Target: DUF4468 domain-containing protein from an Acidobacteriota bacterium.

Target sequence: MLPYVISSLLWAQDPQANLPSTISPTIRELWDKKDVWLLKRVQAVGSIVGSKLITVATVRVTEESTMIQGIALILDEDDQYLFSIDEANEYLKKLSFLSTKLTNPMSSEETYTFTSENGIRIVYSPKGTSSFIELNNIKLTQRQLADLIKLFEKALNAKKSS

Starting binder: MDEKIAEKAIKIFNKFGFVDIEIAVKPKKGGIKIFGEDYDGEELEFESDVSEEDFEKELRKKLRRFKRRVRRRRRRR

Predicted starting complex, target first:
């Protein structure tokens, strides 16, 4: 069993960078375009253990005097999805929406599909009391989805701390 | 060394239970330096100047050796 990593490994908190929240280039795009040393730091906030390990982490990319922050969703060895802070806040709303559908499955007969700009896909499939959520083909229980929401909230709150 | 290698390294470190990972990359000169700390506080430094297909094999080999050393220390306690 993989160890469950939670809040006991608090990320190092820098003084809050004064970066405009409305301009948030993807960390991957900045990385691809740099000709200089690029410092990237990834700090796990916690993980959900299911058929695959799902980790939520904060990401910080520092070049010279600029710092850009985001949140990463790491799905096992081969899949990473980066969110700007604004993108993560929007995604949290979508996760919460899907959580309400899973909590009251008799009220929904529609499939909901959200594909984020970073490419991650989450699907709610109605099946009465057997309705389910898939994150990139990983089935999530109601509890696991709730835990994912909490991890995103924790990561977003850590970015606001100073 | 390109961004794909750095992203792969992060994924591999995460699989081995590392929760704090810092990466420095020198794209023009080539080279990557990685500092990692696992959930128990054990630290690992990895540095490589290879940008070829052996990078992943070399990294995984180093991480497996690291985990064996950590396990041996815990058994002696």
């Amino acid at each position: 069993m993989l160890p469950y990593v939670i809040s006991s490994l608090l990320w190092a908190q820098d003084p809050q960078a004064n970066l405009p929240s409305t301009i948030s280039p993807t960390i991957r795009e900045l990385w691809d375009k740099k000709d200089v040393w690029l410092l990237k730091r990834v700090q796990a906030v916690g993980s959900i253990v299911g058929s695959k390990l799902i980790t939520v982490a904060t990401v910080r990319v520092t070049e010279e005097s600029t710092m850009i922050q985001g949140i990463a969703l790491i799905l096992d060895e081969d899949d990473q999805y980066l969110f700007s802070i604004d993108e993560a806040n929007e995604y949290l709303k979508k996760l919460s929406f899907l959580s309400t559908k899973l909590t009251n499955p008799m009220s929904s007969e529609e499939t909901y599909t959200f594909t984020s700009e970073n490419g991650i896909r989450i699907v709610y499939s109605p099946k009465g009391t057997s309705s389910f959520i898939e994150l990139n083909n990983i089935k999530l229980t109601q509890r696991q989805l709730a835990d994912l929401i909490k991890l995103f909230e924790k990561a977003l709150n850590a970015k606001k701390s100073s | 060394m390109d961004e794909k290698i750095a992203e792969k390294a992060i994924k591999i470190f995460n699989k081995f239970g590392f929760v704090d990972i810092e990466i420095a990359v020198k794209p023009k000169k080539g080279g990557i330096k990685i500092f990692g700390e696992d959930y128990d506080g054990e630290e690992l430094e990895f540095e490589s100047d290879v940008s070829e297909e052996d990078f992943e094999k070399e990294l995984r080999k180093k991480l497996r050796r690291f985990k064996r050393r950590v396990r041996r220390r815990r058994r002696r306690r």

All structures and outcomes described here were computed, and none was confirmed by experiment.

## Design 1: I23->E

Once I23->E was made, the predicted interaction with the target weakened. The replacement put a charge at a hydrophobic position in the binder's first strand. Neither this design nor the starting binder had a reliable placement on the target, so no contact explained the difference.

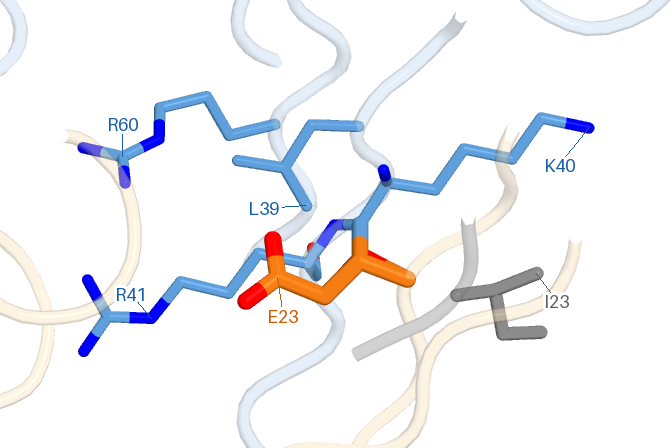
I23->E with target L39, K40 and R41, showing the old side chain in gray, the new one in orange and target residues in blue. The close-ups each come from a single predicted structure, whose polar contacts are dashed; the text goes by what most predictions agree on, which may be fewer bonds.

## Design 2: A24->P

Against the current lead, still the starting sequence, A24->P was predicted to give a poorer binder. The placement remained uncertain. Proline lacks a backbone NH and generally suits strands badly, which may have mattered here in the first strand.

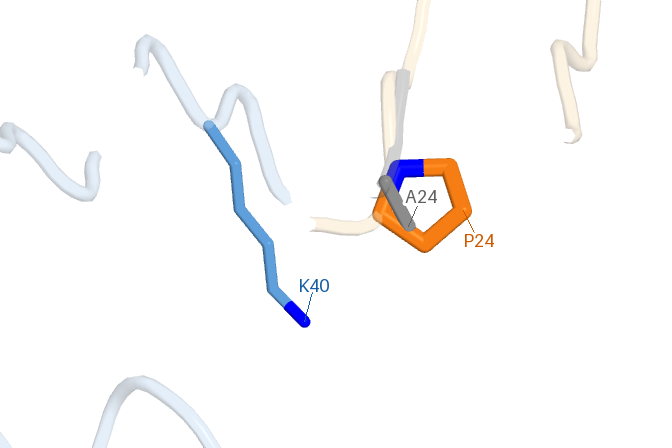
A24->P with target K40, the old binder laid onto the new pose.

## Design 3: I21->L

I21->L compared unfavorably with the current lead in predicted binding. There were no dependable contacts to interpret, although leucine lacks the beta branching that suits isoleucine to a strand like this one.

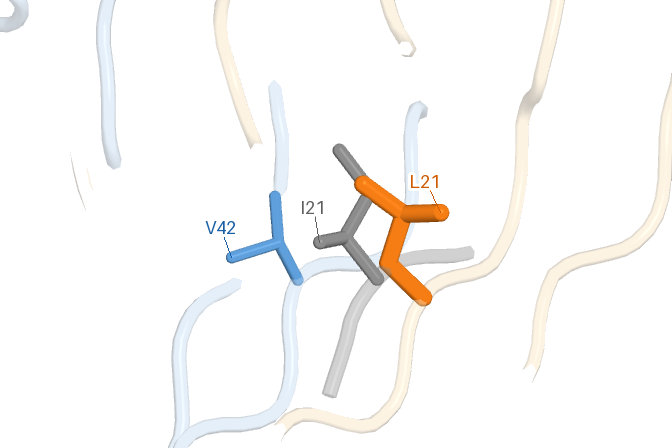
I21->L with target V42.

## Design 4: E7->L

With E7->L, modelled binding got worse. A hydrophobic side chain in place of this acid in the binder's first helix left the complex as ill-defined as before.

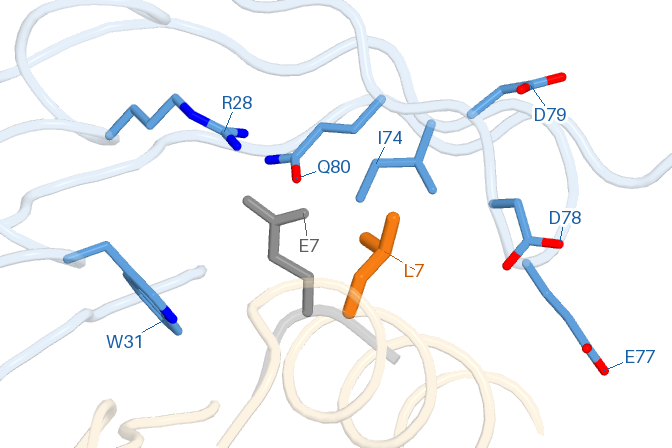
E7->L with target R28, W31, I74 and E77 to Q80.

## Design 5: E3->S

E3->S undermined the predicted interaction. It shortened and neutralized a side chain one helical turn before position 7, but without a settled binding mode the cause could not be traced.

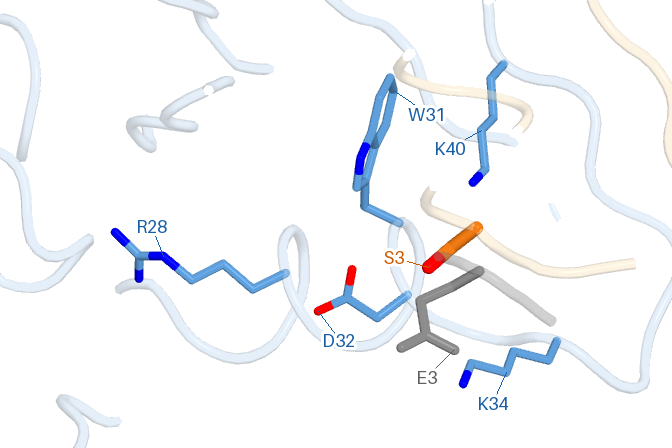
E3->S with target R28, W31, D32, K34 and K40.

## Design 6: E7->I

E7->I was expected to leave the binder poorer than the current lead. Like leucine, isoleucine removed the charge from the first helix without giving the binder a definite place on the target.

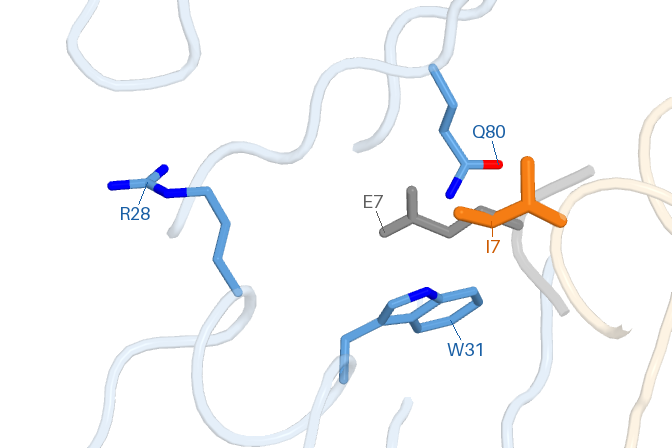
E7->I with target R28, W31 and Q80.

## Design 7: E3->Q

Relative to the current lead, E3->Q came out worse in the prediction. Glutamine kept the length of glutamate but lost its charge. Together with the serine result, this hinted that the acid was useful, though no trustworthy structure supported the idea at this stage.

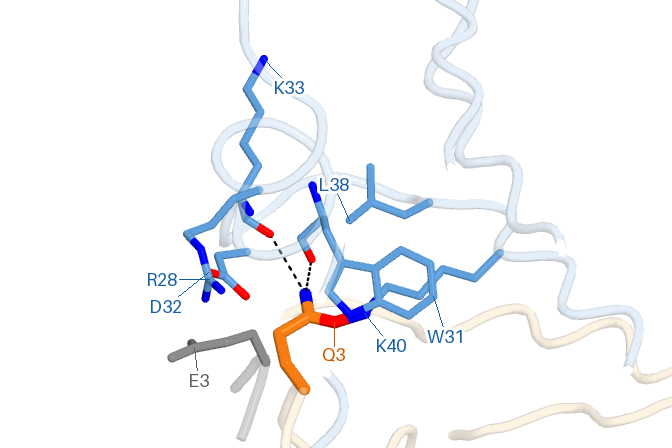
E3->Q with target R28, W31, L38 and K40.

## Design 8: E7->D

With E7->D, predicted binding got far better. The binder now took a well-defined position, in which D7 formed a salt bridge with K40 on a target strand. Aspartate carries the same charge as glutamate on a side chain one methylene shorter, so the gain probably came from where the carboxylate was held. This design became the current lead.

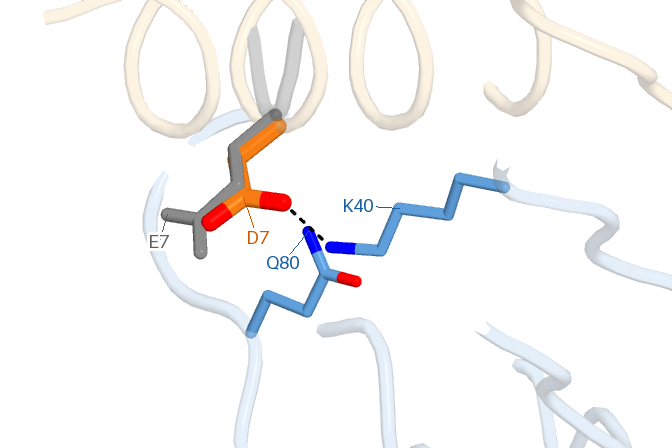
E7->D with target K40 and Q80, the old binder laid onto the new pose.

## Design 9: K11->R

Once K11->R was made, the modelled interaction strengthened. In the first helix, K11 had rested against target E77, D79 and Q80. Arginine kept those contacts and added hydrogen bonds to Q80 and the backbone of E77. The binder shifted, bringing its D7 against Q80 too.

A guanidinium group can donate hydrogen bonds in more directions than lysine's amine, which probably suited this acidic, polar patch. R11 was carried forward with D7.

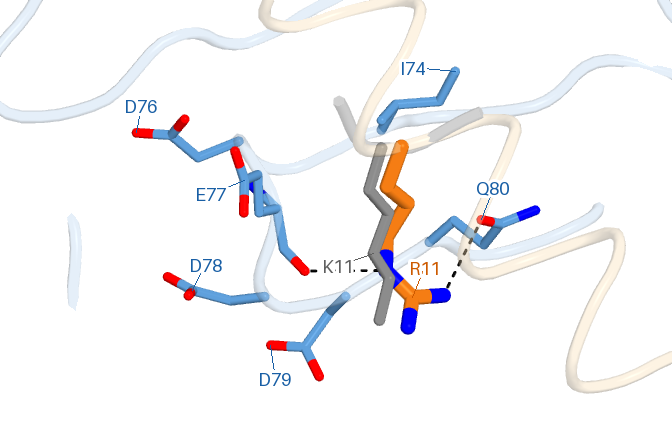
K11->R with target I74 and D76 to Q80.

## Design 10: I21->F

Against the current lead, I21->F was predicted to give a far poorer binder. I21 had paired with target V42 through a backbone hydrogen bond, and with phenylalanine the binder no longer docked reliably. The ring may have been too bulky for the packing that held the strand in place. Leucine had also fared worse, suggesting that isoleucine's shape mattered.

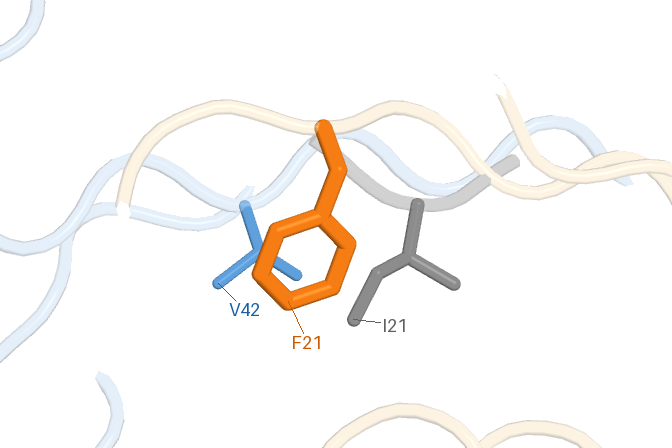
I21->F with target V42.

## Design 11: R60->V

R60->V fell far below the current lead in predicted binding. From the binder's second helix, R60 had formed a salt bridge with target E77, whereas valine made no lasting contact. As the binder moved, its R11 lost E77 and the hydrogen bond to Q80, instead bonding to the backbone of target D78 and forming a salt bridge with D79. R60 therefore seemed to hold the arrangement around E77 together, beyond supplying its own charge pair.

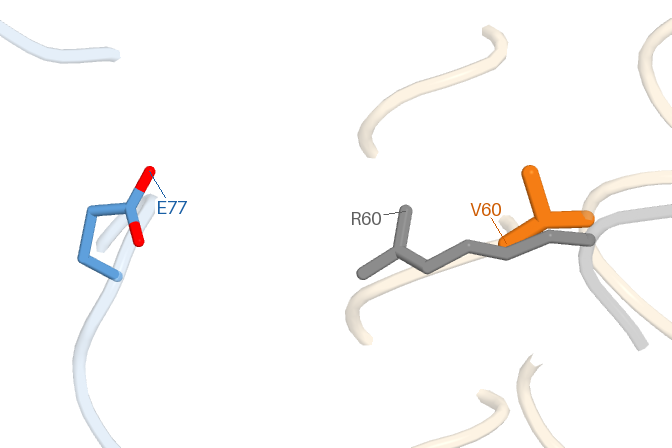
R60->V with target E77.

## Design 12: V19->I

With V19->I, predicted binding stayed about where it was. Despite some movement of the binder, both residues lay against target A44 and made a backbone hydrogen bond with it. The extra carbon apparently added little at this end of the first strand, and V19 was retained.

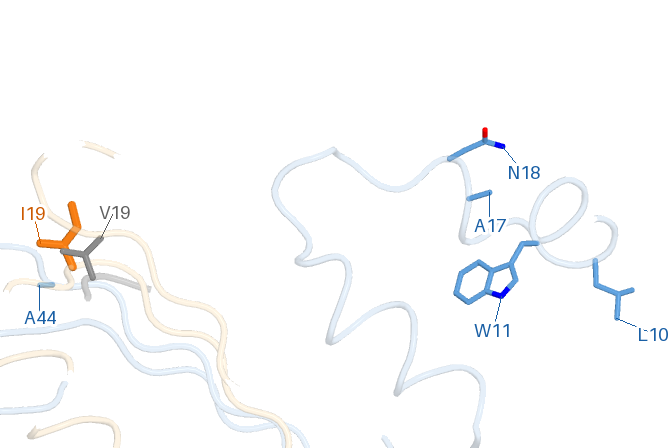
V19->I with target L10, W11, A17, N18 and A44.

## Design 13: V25->A

After V25->A, the computed interaction was essentially preserved. V25, toward the other end of the first strand, had a backbone hydrogen bond with target L38. Alanine kept it and added one with W37. The position seemed to work mainly through its backbone, and the current lead was unchanged.

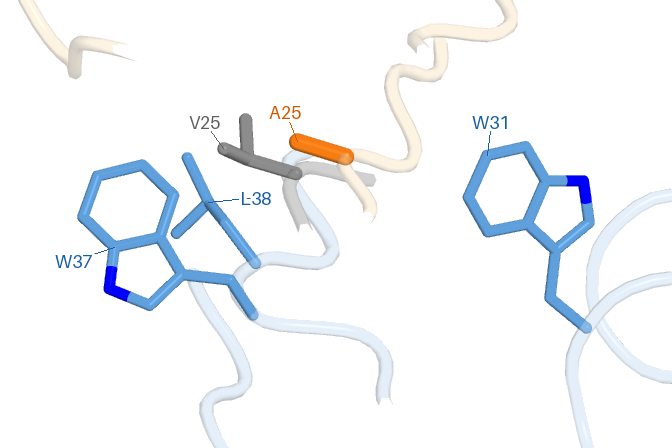
V25->A with target W31, W37 and L38.

## Design 14: D7->Y

D7->Y was predicted to make a much poorer binder than the current lead. D7 had supplied the salt bridge to target K40 and a contact with Q80. With tyrosine, the binder had no dependable placement at all. As with leucine and isoleucine earlier, an uncharged side chain seemed unable to do the aspartate's job, and the ring may also have crowded the site.

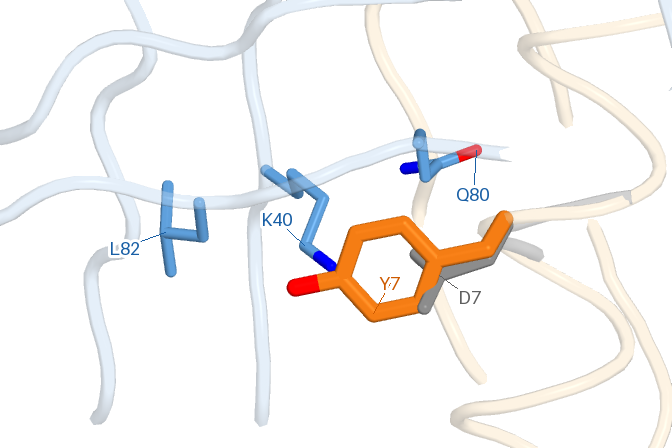
D7->Y with target K40, Q80 and L82, the variant laid onto the earlier design's pose.

## Design 15: K33->L

Compared with the current lead, K33->L was better in predicted binding. In the binder's second strand, K33 had touched target W31, while leucine lay against both W31 and R28. The binder shifted, and E47 in its third strand gained a salt bridge with R28 and a contact with W31. Binder E3 also moved near the like-charged target E63, a possible cost.

Leucine probably offered the tryptophan a better nonpolar surface while removing a positive charge near R28. L33 joined D7 and R11 in the current lead.

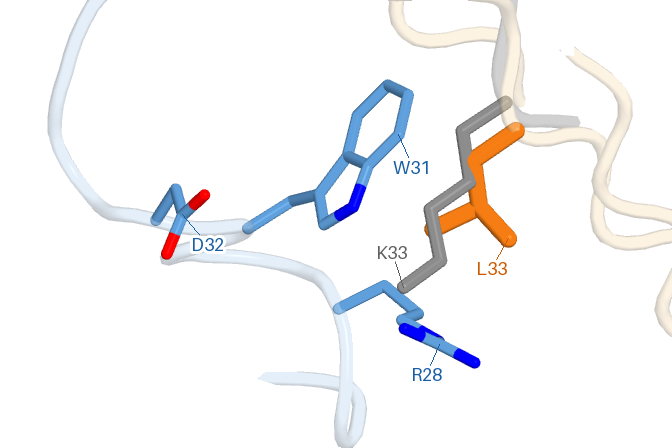
K33->L with target R28, W31 and D32.

## Design 16: N14->V

With N14->V, modelled binding hardly moved. N14 in the first helix had touched target T55 and hydrogen-bonded to it, and valine kept only the packing. Either that bond was worth little or nonpolar contact made up for it. N14 stayed.

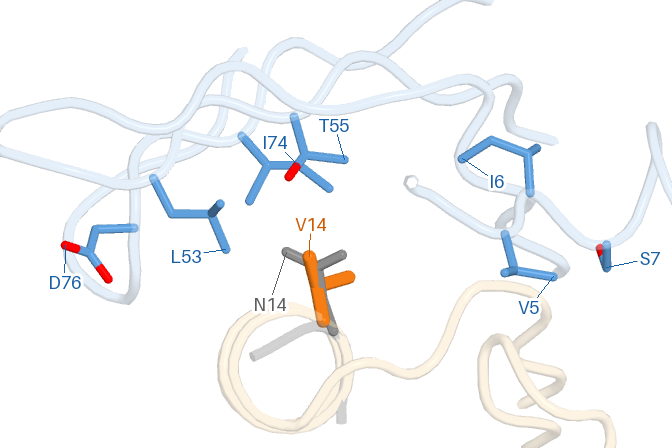
N14->V with target L53, T55, I74 and D76.

## Design 17: K15->R

K15->R left the predicted interaction about as it was in the current lead. Either side chain reached from the first helix to target D76 and E77 and formed a salt bridge with D76. Unlike at position 11, arginine found no additional bonds, which may explain the lack of gain. K15 was kept.

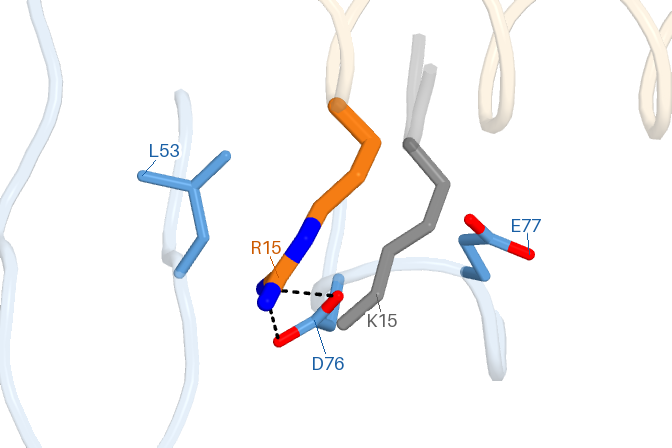
K15->R with target L53, D76 and E77.

## Design 18: V25->R

Against the current lead, V25->R was expected to give a roughly equivalent binder. Valine by now had packing and backbone hydrogen bonds with both target W37 and L38. Arginine kept L38 and lost W37, but lay against W31 and hydrogen-bonded to the target backbone at W31, K33 and V36.

The binder moved, bringing its M1, E3 and A6 to W31. E3 escaped target E63 but gave up its contact with L38 and its salt bridge with K40. The gains and losses appeared to cancel, and V25 remained.

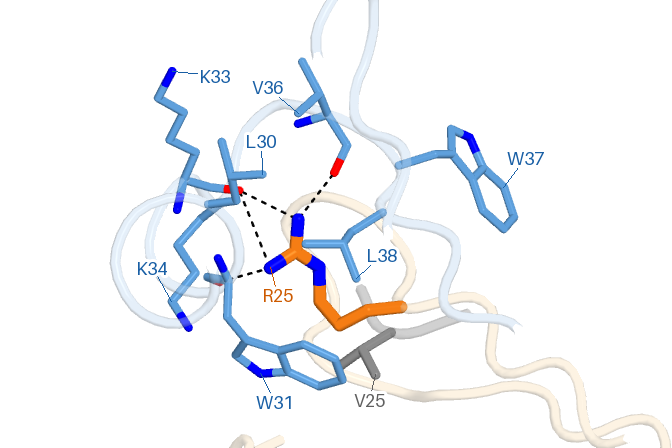
V25->R with target W31, K33, V36, W37 and L38, the old binder laid onto the new pose.

## Design 19: D7->E

D7->E, a return to the starting residue, was far worse than the current lead in the prediction. Glutamate still formed the salt bridge with target K40 and made a hydrogen bond to Q80, but the binder shifted. Its E3 lost the salt bridge with K40, R11 lost its hydrogen bond to Q80, and E22 moved from target R41 to L39. Binder P27 gained a contact with V36.

The longer acid probably satisfied K40 at the expense of its neighbors' geometry, so keeping the salt bridge was not enough. D7 was retained.

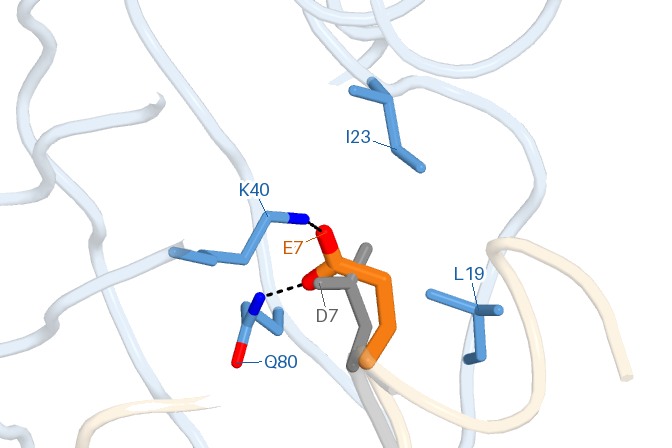
D7->E with target K40 and Q80, the old binder laid onto the new pose.

## The final design

The best design carried E7->D + K11->R + K33->L. It had a confidently modelled interface and was predicted to bind far better than the starting sequence.

Final binder: MDEKIADKAIRIFNKFGFVDIEIAVKPKKGGILIFGEDYDGEELEFESDVSEEDFEKELRKKLRRFKRRVRRRRRRR

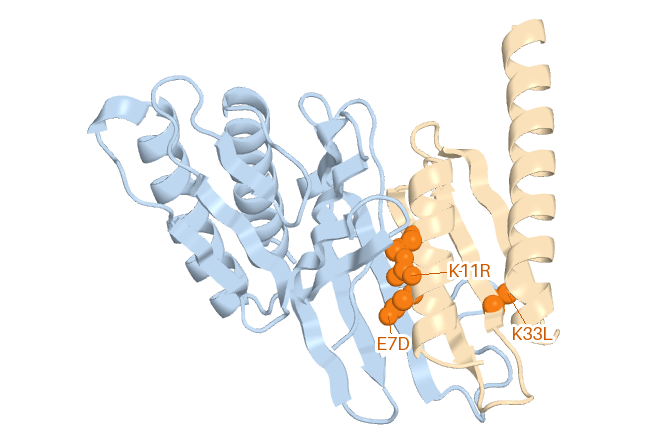
The final complex, with the target in pale blue, the binder in pale orange and the side chains that differ from the start as orange spheres.

## What the target wants

The predictions favored a binder strand paired along target W37 to A44, with backbone hydrogen bonds from binder V19, I21, I23 and V25. Position 19 accepted isoleucine and position 25 accepted alanine or arginine, without gain. Position 21 did best as isoleucine, and phenylalanine there was very costly. Leucine at 21, glutamate at 23 and proline at 24 also fared worse, though on weaker evidence because the binder had no settled placement then.

Beside that strand, the models favored a short acid at binder position 7 facing target K40. Aspartate outperformed glutamate, leucine, isoleucine and tyrosine. Binder E3 also paired with K40 and was best left acidic, as far as the early designs could show.

The target's D76 to Q80 stretch favored positive side chains: arginine at binder position 11 for its hydrogen bonds, R60 for its salt bridge to E77, and either lysine or arginine at 15. Nearby, position 14 accepted asparagine or valine. At target R28 and W31, the predictions preferred leucine over lysine at binder position 33, with the acids E45 and E47 pairing with R28.

The largest predicted losses, and so the changes most worth avoiding, came from lengthening or enlarging D7, putting an aromatic ring at 21, and giving up R60.